The target was a CheY chemotaxis protein or CheY-like receiver domain from Chitinophagaceae: MQQDNPILVLDDDEDDLQMIREAGEVLQISNHFVFFKNGAELKTYLHESPVSPFLILCDVNMAKSSGFEVRKMLMEDESVRYKSVPFIFWSNHASEKQIQHAYDLPAQGFFFKSPNFQSLCATLSTIVAYWKHSQHPKKL

The starting design was an 85-residue minibinder: MTKAEKLLAAILDLKKRASKAVNENDIETVEEILVQLAPKLFAFTDLKFERILNGGKGDTEEELDEIQEEFLEAALIAAMYLKSQ

Predicted structure:
């Protein structure tokens, strides 16, 4: 079922990945979370997976490649599958240049990383509910 | 009203409606409210972007903090209820 397809998370910070894992457990989000520390691993997963992801959460500020660079690489590679999957950026902060870049991208969202666990839970629950609603319309 | 004032008012309305729906065990309405909070989160992000681009002019940090706090409270009311169902 597409609503329960995996949520992919790309972030090179293990503490951020662990917080998201814990938030998913506390919220009892039914989707499997799959975690990646770099864009190459994410690309390999998208190439090999028989199942479309439900959505992708991508950190912007990473040591080797920015989240923007990763998205560009994935979108430009003809071998990469599932390019219509929601791709959502999140960042500790945003420079003026990064904000302009975010406005120019056909991304499905950008939001600031939450400073604490409750904030992360609120944000994650809202985003997941929103995208599940878009794939499961209410009565016709 | 400013964009920030409109956003805060909308979030406060959603929070009030979420609390009422929880008290009535109206699961469907709580789900709808959680979904409706997403565009408020996007609007909040836009306000933060605008403040950064304007060198800190416009909406105050205190106004943005209040909006964020009310969003978090509204979202947690809905999410924690739905988790318990």
């Amino acid at each position: 079922m597409q609503q329960d397809n995996p949520i992919l998370v790309l972030d090179d910070d293990e503490d951020d990945l662990q917080m998201i894992r814990e938030a998913g457990e506390v919220l009892q989000i039914s989707n499997h979370f799959v975690f990646f520390k770099n864009g190459a691993e994410l690309k390999t997963y998208l190439h090999e997976s028989p199942v479309s992801p439900f959505l992708i959460l991508c950190d912007v500020n990473m040591a080797k490649s920015s989240g923007f660079e990763v998205r560009k690489m994935l979108m430009e590679d003809e071998s990469v599958r599932y390019k219509s999957v929601p791709f959502i950026f999140w960042s500790n902060h945003a420079s003026e240049k990064q904000i302009q870049h975010a406005y120019d991208l056909p991304a499905q969202g950008f939001f600031f990383k939450s400073p604490n666990f409750q904030s992360l839970c609120a944000t994650l629950s809202t985003i997941v509910a929103y995208w599940k609603h878009s794939q499961h319309p209410k009565k016709l | 009203m400013t964009k920030a004032e409109k956003l805060l008012a909308a979030i406060l309305d959603l929070k009030k409606r979420a609390s009422k729906a929880v008290n009535e065990n109206d699961i469907e309405t709580v789900e709808e409210i959680l979904v409706q909070l997403a565009p408020k989160l996007f609007a909040f992000t836009d306000l933060k972007f605008e403040r950064i681009l304007n060198g800190g002019k416009g909406d105050t940090e205190e106004e943005l903090d209040e909006i964020q706090e009310e969003f978090l409270e509204a979202a947690l009311i809905a999410a924690m209820y739905l988790k318990s169902q």

The site combined helical and strand surfaces. Binder helix 2 ran from target S125, T126, A129, Y130 and H133, across the strand residues F110 and F112, to E96, I99 and Y103. Binder helix 3 lay against target Q118, S119, A122 and T126 and reached V26 and Q28. All structures and outcomes were computed, with effects judged by comparing predicted complexes, and none was measured. Each trial mutated the parent, meaning the best design up to that point.

Trial 1 changed L to I at position 34 and K to E at position 83, and was predicted to be strongly deleterious. Binder L34 had rested on target S125, T126 and A129, while binder K83 hydrogen-bonded to the backbone of target V26. The variant could not be placed reliably on the target, and the two effects could not be separated.

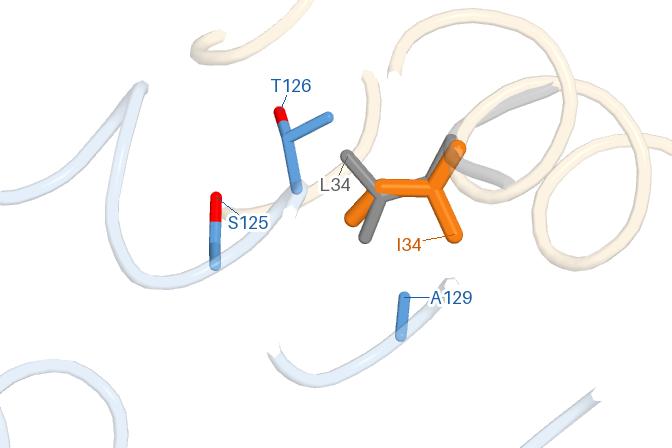
L to I at position 34, overlaid on the parent's pose, with the old side chain gray, the new one orange and target S125, T126 and A129 blue. These views use one predicted model apiece and draw its polar contacts as dashes; the text counts only contacts that most of the models share.

Trial 2 changed F to L at position 71 and K to A at position 83, and was expected to enhance affinity. Binder position 71 lost its contact with target T126. A83 touched target L27 and made a backbone hydrogen bond to Q28, while binder M80 and L72 gained target V26 and A122, respectively. Helix 3 may have settled differently, though neither mutation could be credited alone. This variant became the parent.

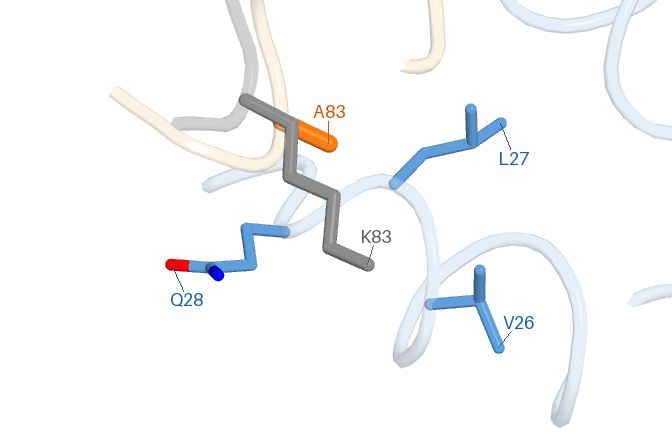
K to A at position 83, beside target V26, L27 and Q28.

In trial 3, V to I at position 35 and F to I at position 49 were together predicted to be deleterious. Binder I35 no longer reached target Y130, and I49 lost target Y103 and F110. Binder T45 also shifted from target F110 to F112, giving up a hydrogen bond. Both mutations thus reduced contact with aromatic residues, and either could have contributed.

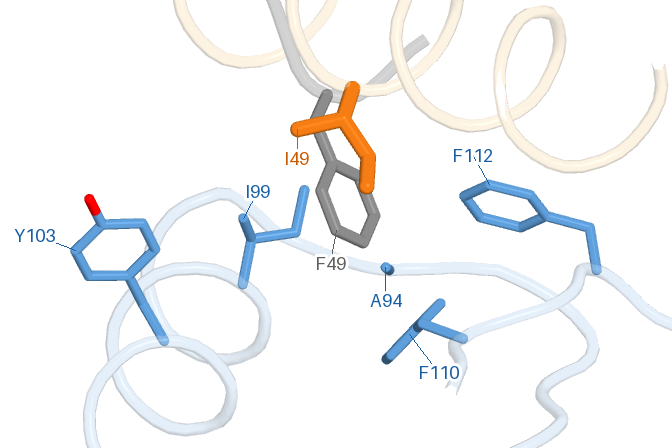
F to I at position 49, among target I99, Y103, F110 and F112.

Trial 4, V to L at position 35, was expected to reduce affinity sharply. Leucine kept target A129 and H133 but lost Y130, and the neighboring binder L34 lost target S125. A larger residue making fewer contacts suggested that the extra bulk displaced this part of helix 2.

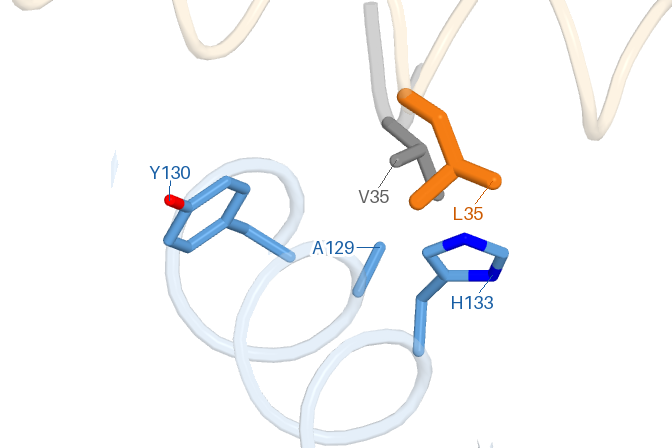
V to L at position 35, facing target A129, Y130 and H133.

Trial 5 changed L to V at position 41, with a strongly deleterious predicted effect. Valine retained target F111 and added T126, which binder A38 also gained, while binder V35 lost target Y130. These modest exchanges did not explain so large a penalty.

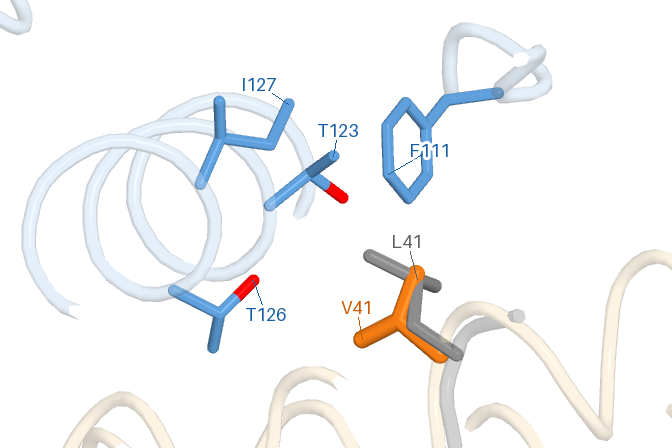
L to V at position 41, near target F111, T123, T126 and I127.

In trial 6, L to N at position 34 was expected to reduce affinity greatly. Leucine had covered target S125, T126 and A129, whereas the asparagine variant had no dependable binding arrangement. Despite its hydroxyl groups, this patch probably favored a nonpolar partner, since an amide is costly to bury without hydrogen bonds.

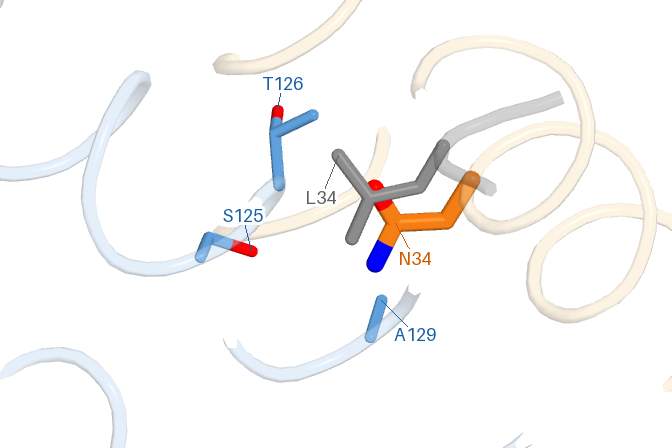
L to N at position 34, with target S125, T126 and A129.

Trial 7, F to V at position 49, was predicted to be deleterious. Valine still met target I99, Y103 and F112 but fell short of F110. Binder T45 lost its hydrogen bond to the target F110 backbone, and binder V35 lost target Y130. Taken with trial 3, this suggested that short, beta-branched side chains lacked the reach for this pocket.

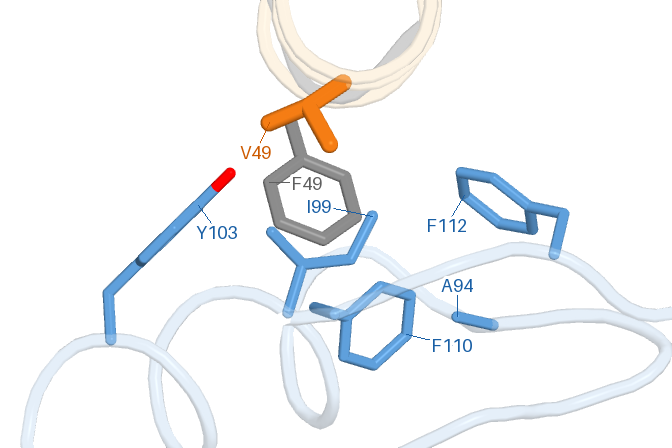
F to V at position 49, among target I99, Y103, F110 and F112.

Trial 8 combined V to P at position 35 with L to E at position 53, and a large reduction in affinity was expected. Proline, which disrupts helical hydrogen bonding, lost target Y130, and binder L34 came away from target S125 and T126. Binder E53 lost target I99 and only grazed E96, whose like charge may have repelled it. Either mutation could have been responsible.

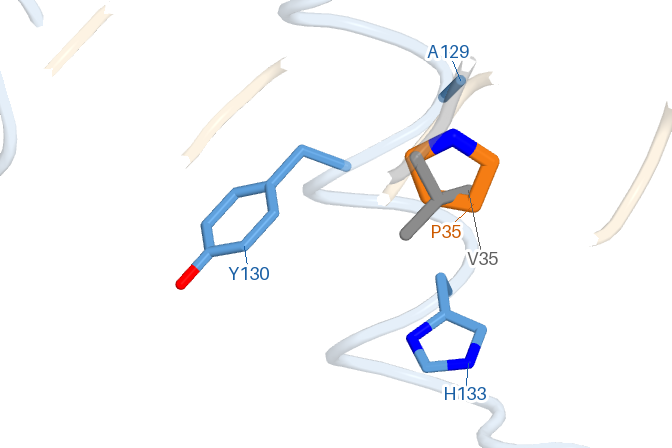
V to P at position 35, facing target A129, Y130 and H133.

Trial 9 changed F to K at position 49 and L to F at position 71, and was predicted to be beneficial. Binder K49 lay against target I99, F110 and F112, plausibly using its long methylene chain. The restored binder F71 covered target A122 and T126, where leucine had made no lasting contact. Binder L41 and F42 gained target T123 and Q108, respectively.

The binder T45 hydrogen bond and the contact between binder V35 and target Y130 both disappeared, so neither seemed essential. Lysine was never tested alone, and it may have been helpful or merely tolerated. Both mutations passed into the new parent.

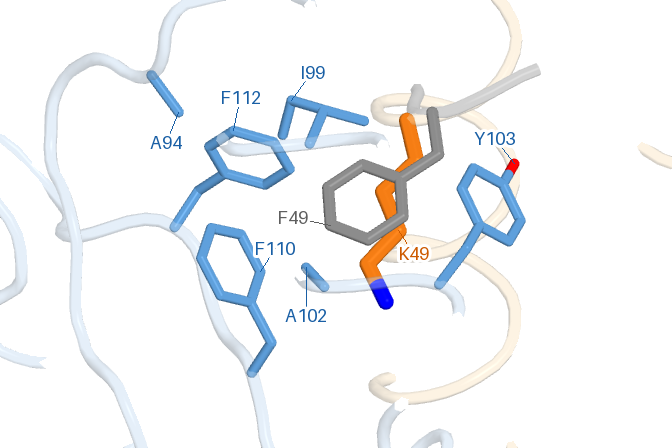
F to K at position 49, among target I99, Y103, F110 and F112.

In trial 10, K to W at position 48 and A to L at position 83 were predicted to be strongly deleterious. Binder K48 had leaned on target F112, and A83 on target L27 and Q28. Both replacements added bulk, so crowding was plausible, but the modelled complex was too uncertain to show it.

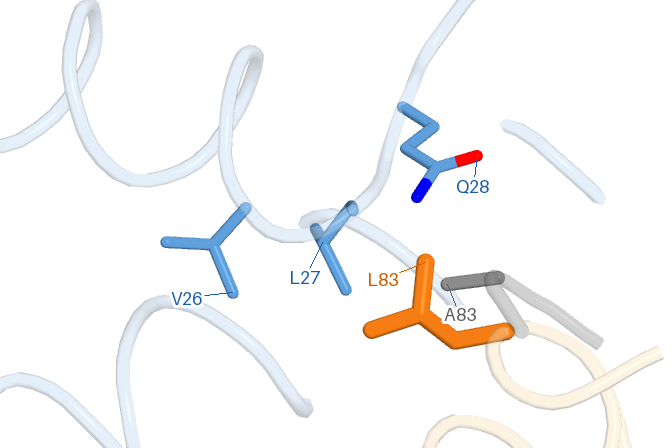
A to L at position 83, beside target V26, L27 and Q28.

Trial 11 paired L to R at position 34 with D to E at position 46, and was expected to reduce affinity substantially. Binder R34 hydrogen-bonded to target S125 but lost T126, and position 46 traded a marginal contact with target A107 for a hydrogen bond to Y103. Binder V35 and T45 lost target A129 and F110, respectively. The new polar bonds apparently did not repay the disturbed packing.

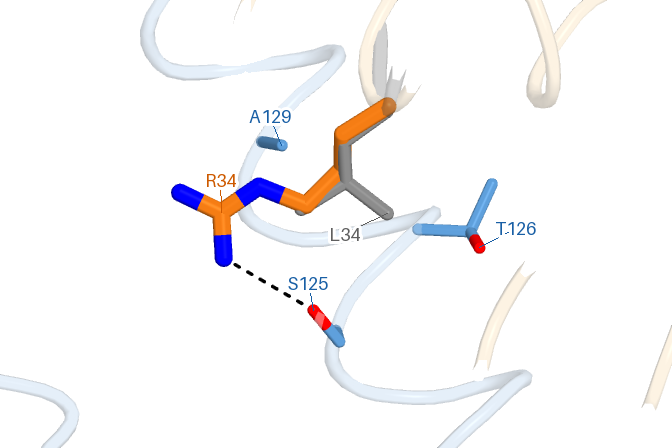
L to R at position 34, with target S125, T126 and A129.

For trial 12, V to K at position 35, the prediction was strongly deleterious. Lysine kept target A129 and H133, but binder L34, F42 and T45 lost target T126, Q108 and F110, respectively. As with leucine, a longer side chain here seemed to unsettle helix 2 beyond the mutated position.

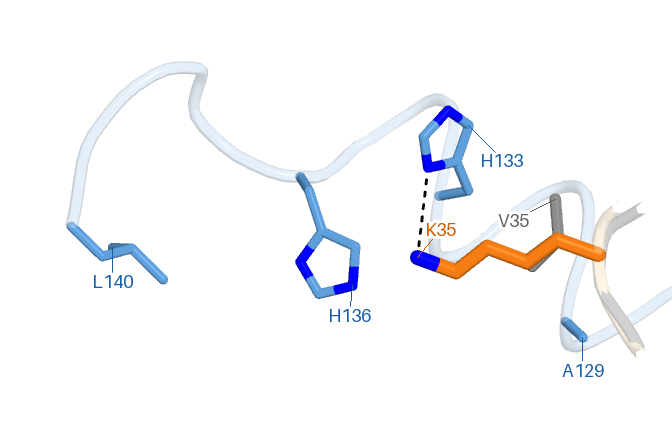
V to K at position 35, near target A129, H133, H136 and L140.

Trial 13, E to V at position 32, was predicted to be neutral. Both side chains touched target L140 at the end of its chain, suggesting that this peripheral contact depended little on charge. The parent was retained.

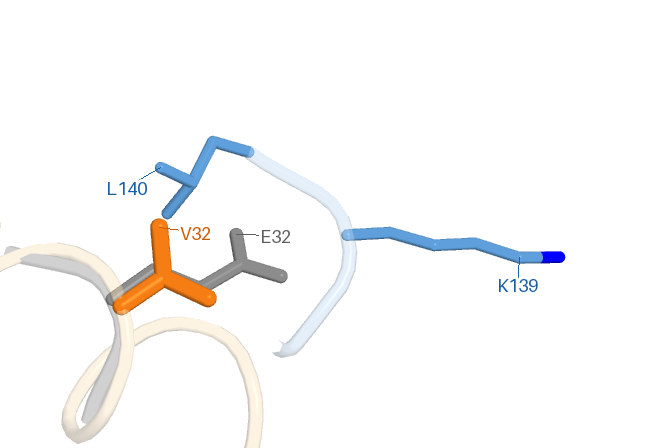
E to V at position 32, beside target K139 and L140.

Trial 14 changed Q to S at position 68 and F to Q at position 71, and was expected to reduce affinity greatly. Binder Q68 had lacked a consistent target partner, whereas F71 had covered target A122 and T126. Replacing that ring with an amide was a plausible cause, but the mutations were not separated and no reliable complex emerged.

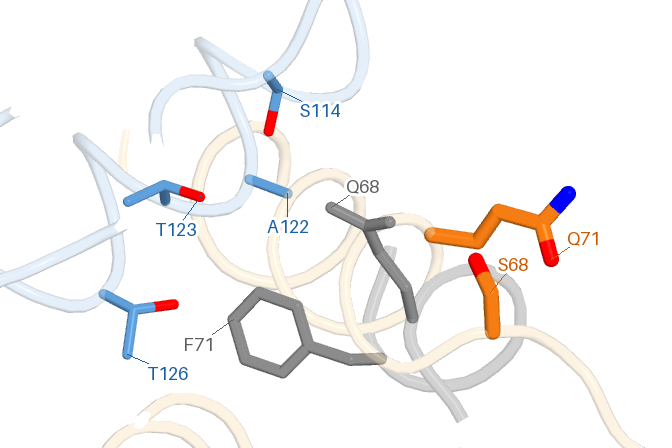
Q to S at position 68 and F to Q at position 71, overlaid on the parent's pose near target S114, A122, T123 and T126.

In trial 15, F to Q at position 42 and A to L at position 75 were predicted to be strongly deleterious. Binder F42 had spanned target A107, Q108, F111 and Y130, and A75 had sat against target A122. The variant's placement was uncertain, leaving lost aromatic packing and crowding as possible explanations.

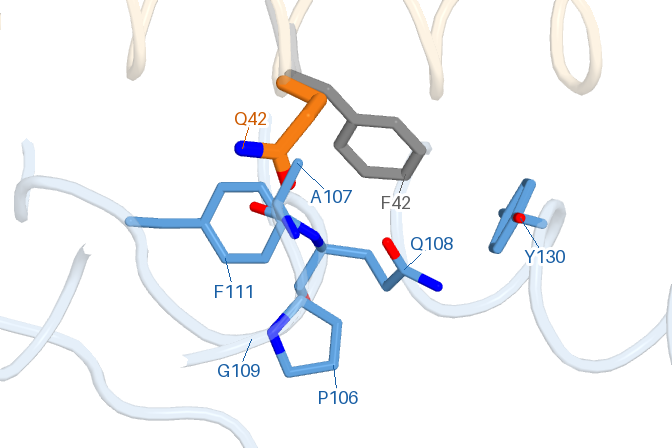
F to Q at position 42, overlaid on the parent's pose near target A107, Q108, F111 and Y130.

Trial 16 applied L to V at position 41 to the current parent, and a large reduction in affinity was again expected. Valine kept target F111 but lost T123, while binder T45, K49 and L72 lost target F110, F112 and Q118, respectively. The same outcome in two backgrounds suggested that leucine's reach, or its greater helix propensity, mattered.

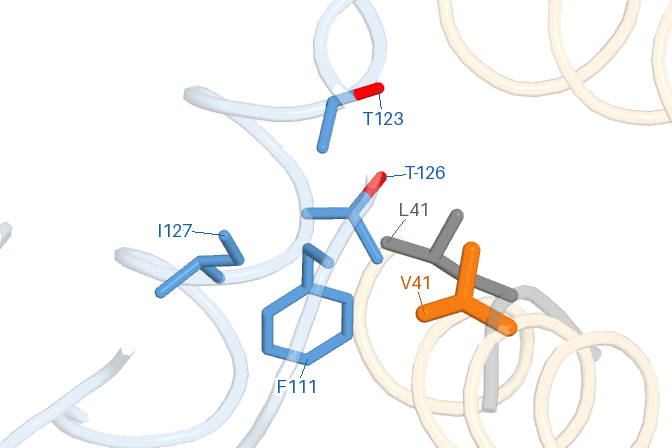
L to V at position 41, with target F111, T123, T126 and I127.

Trial 17, L to D at position 72, was expected to enhance affinity. Leucine had touched target Q118, S119 and A122. Aspartate kept the latter two and hydrogen-bonded to S119, as binder Q68 now did too, although binder L41 lost target T123. Polar partners probably suited this serine better than a hydrocarbon did. The mutation was kept.

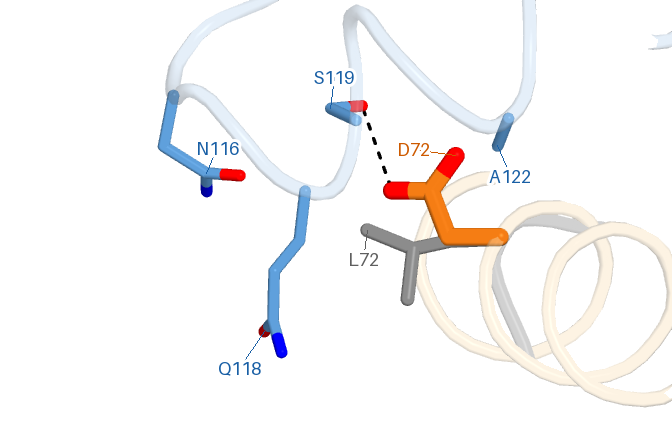
L to D at position 72, near target N116, Q118, S119 and A122.

The variant from trial 17 was the best overall: MTKAEKLLAAILDLKKRASKAVNENDIETVEEILVQLAPKLFAFTDLKKERILNGGKGDTEEELDEIQEEFDEAALIAAMYLASQ

It differed from the start by F to K at position 49, L to D at position 72 and K to A at position 83. Together these mutations were predicted to be strongly beneficial, and the interface was modelled with confidence.

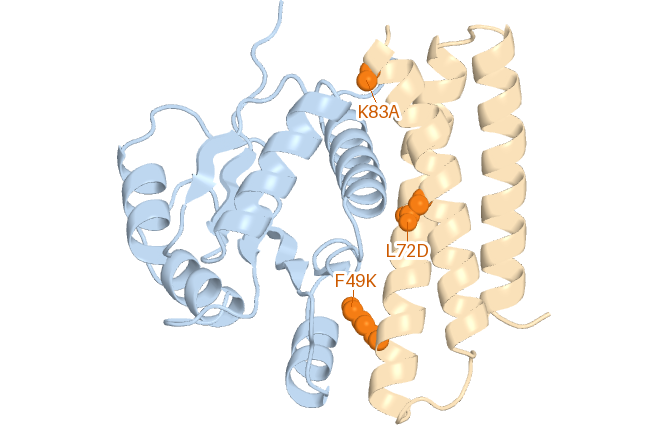
The whole final complex, with the target pale blue, the binder pale orange and side chains that differ from the start as orange spheres.

Against this target, the predictions favored a closely fitted, largely nonpolar face on binder helix 2. That meant L34 on target S125, T126 and A129, compact V35 on target A129 and H133, and L41 and F42 around target F111. Binder position 49 appeared to need a side chain long enough to span target I99, F110 and F112, as phenylalanine and lysine were. On helix 3, the predictions favored a hydrogen-bond acceptor at position 72 for target S119. The best design also had an aromatic ring at 71 and alanines at 75 and 83, though those positions were tested only in paired mutations.

The predictions disfavored polar residues at binder position 34, larger residues at 35 and beta-branched residues at 41 or 49. Paired mutations argued more tentatively against proline at 35, glutamate at 53, glutamine at 42 or 71, and extra bulk at 48, 75 or 83.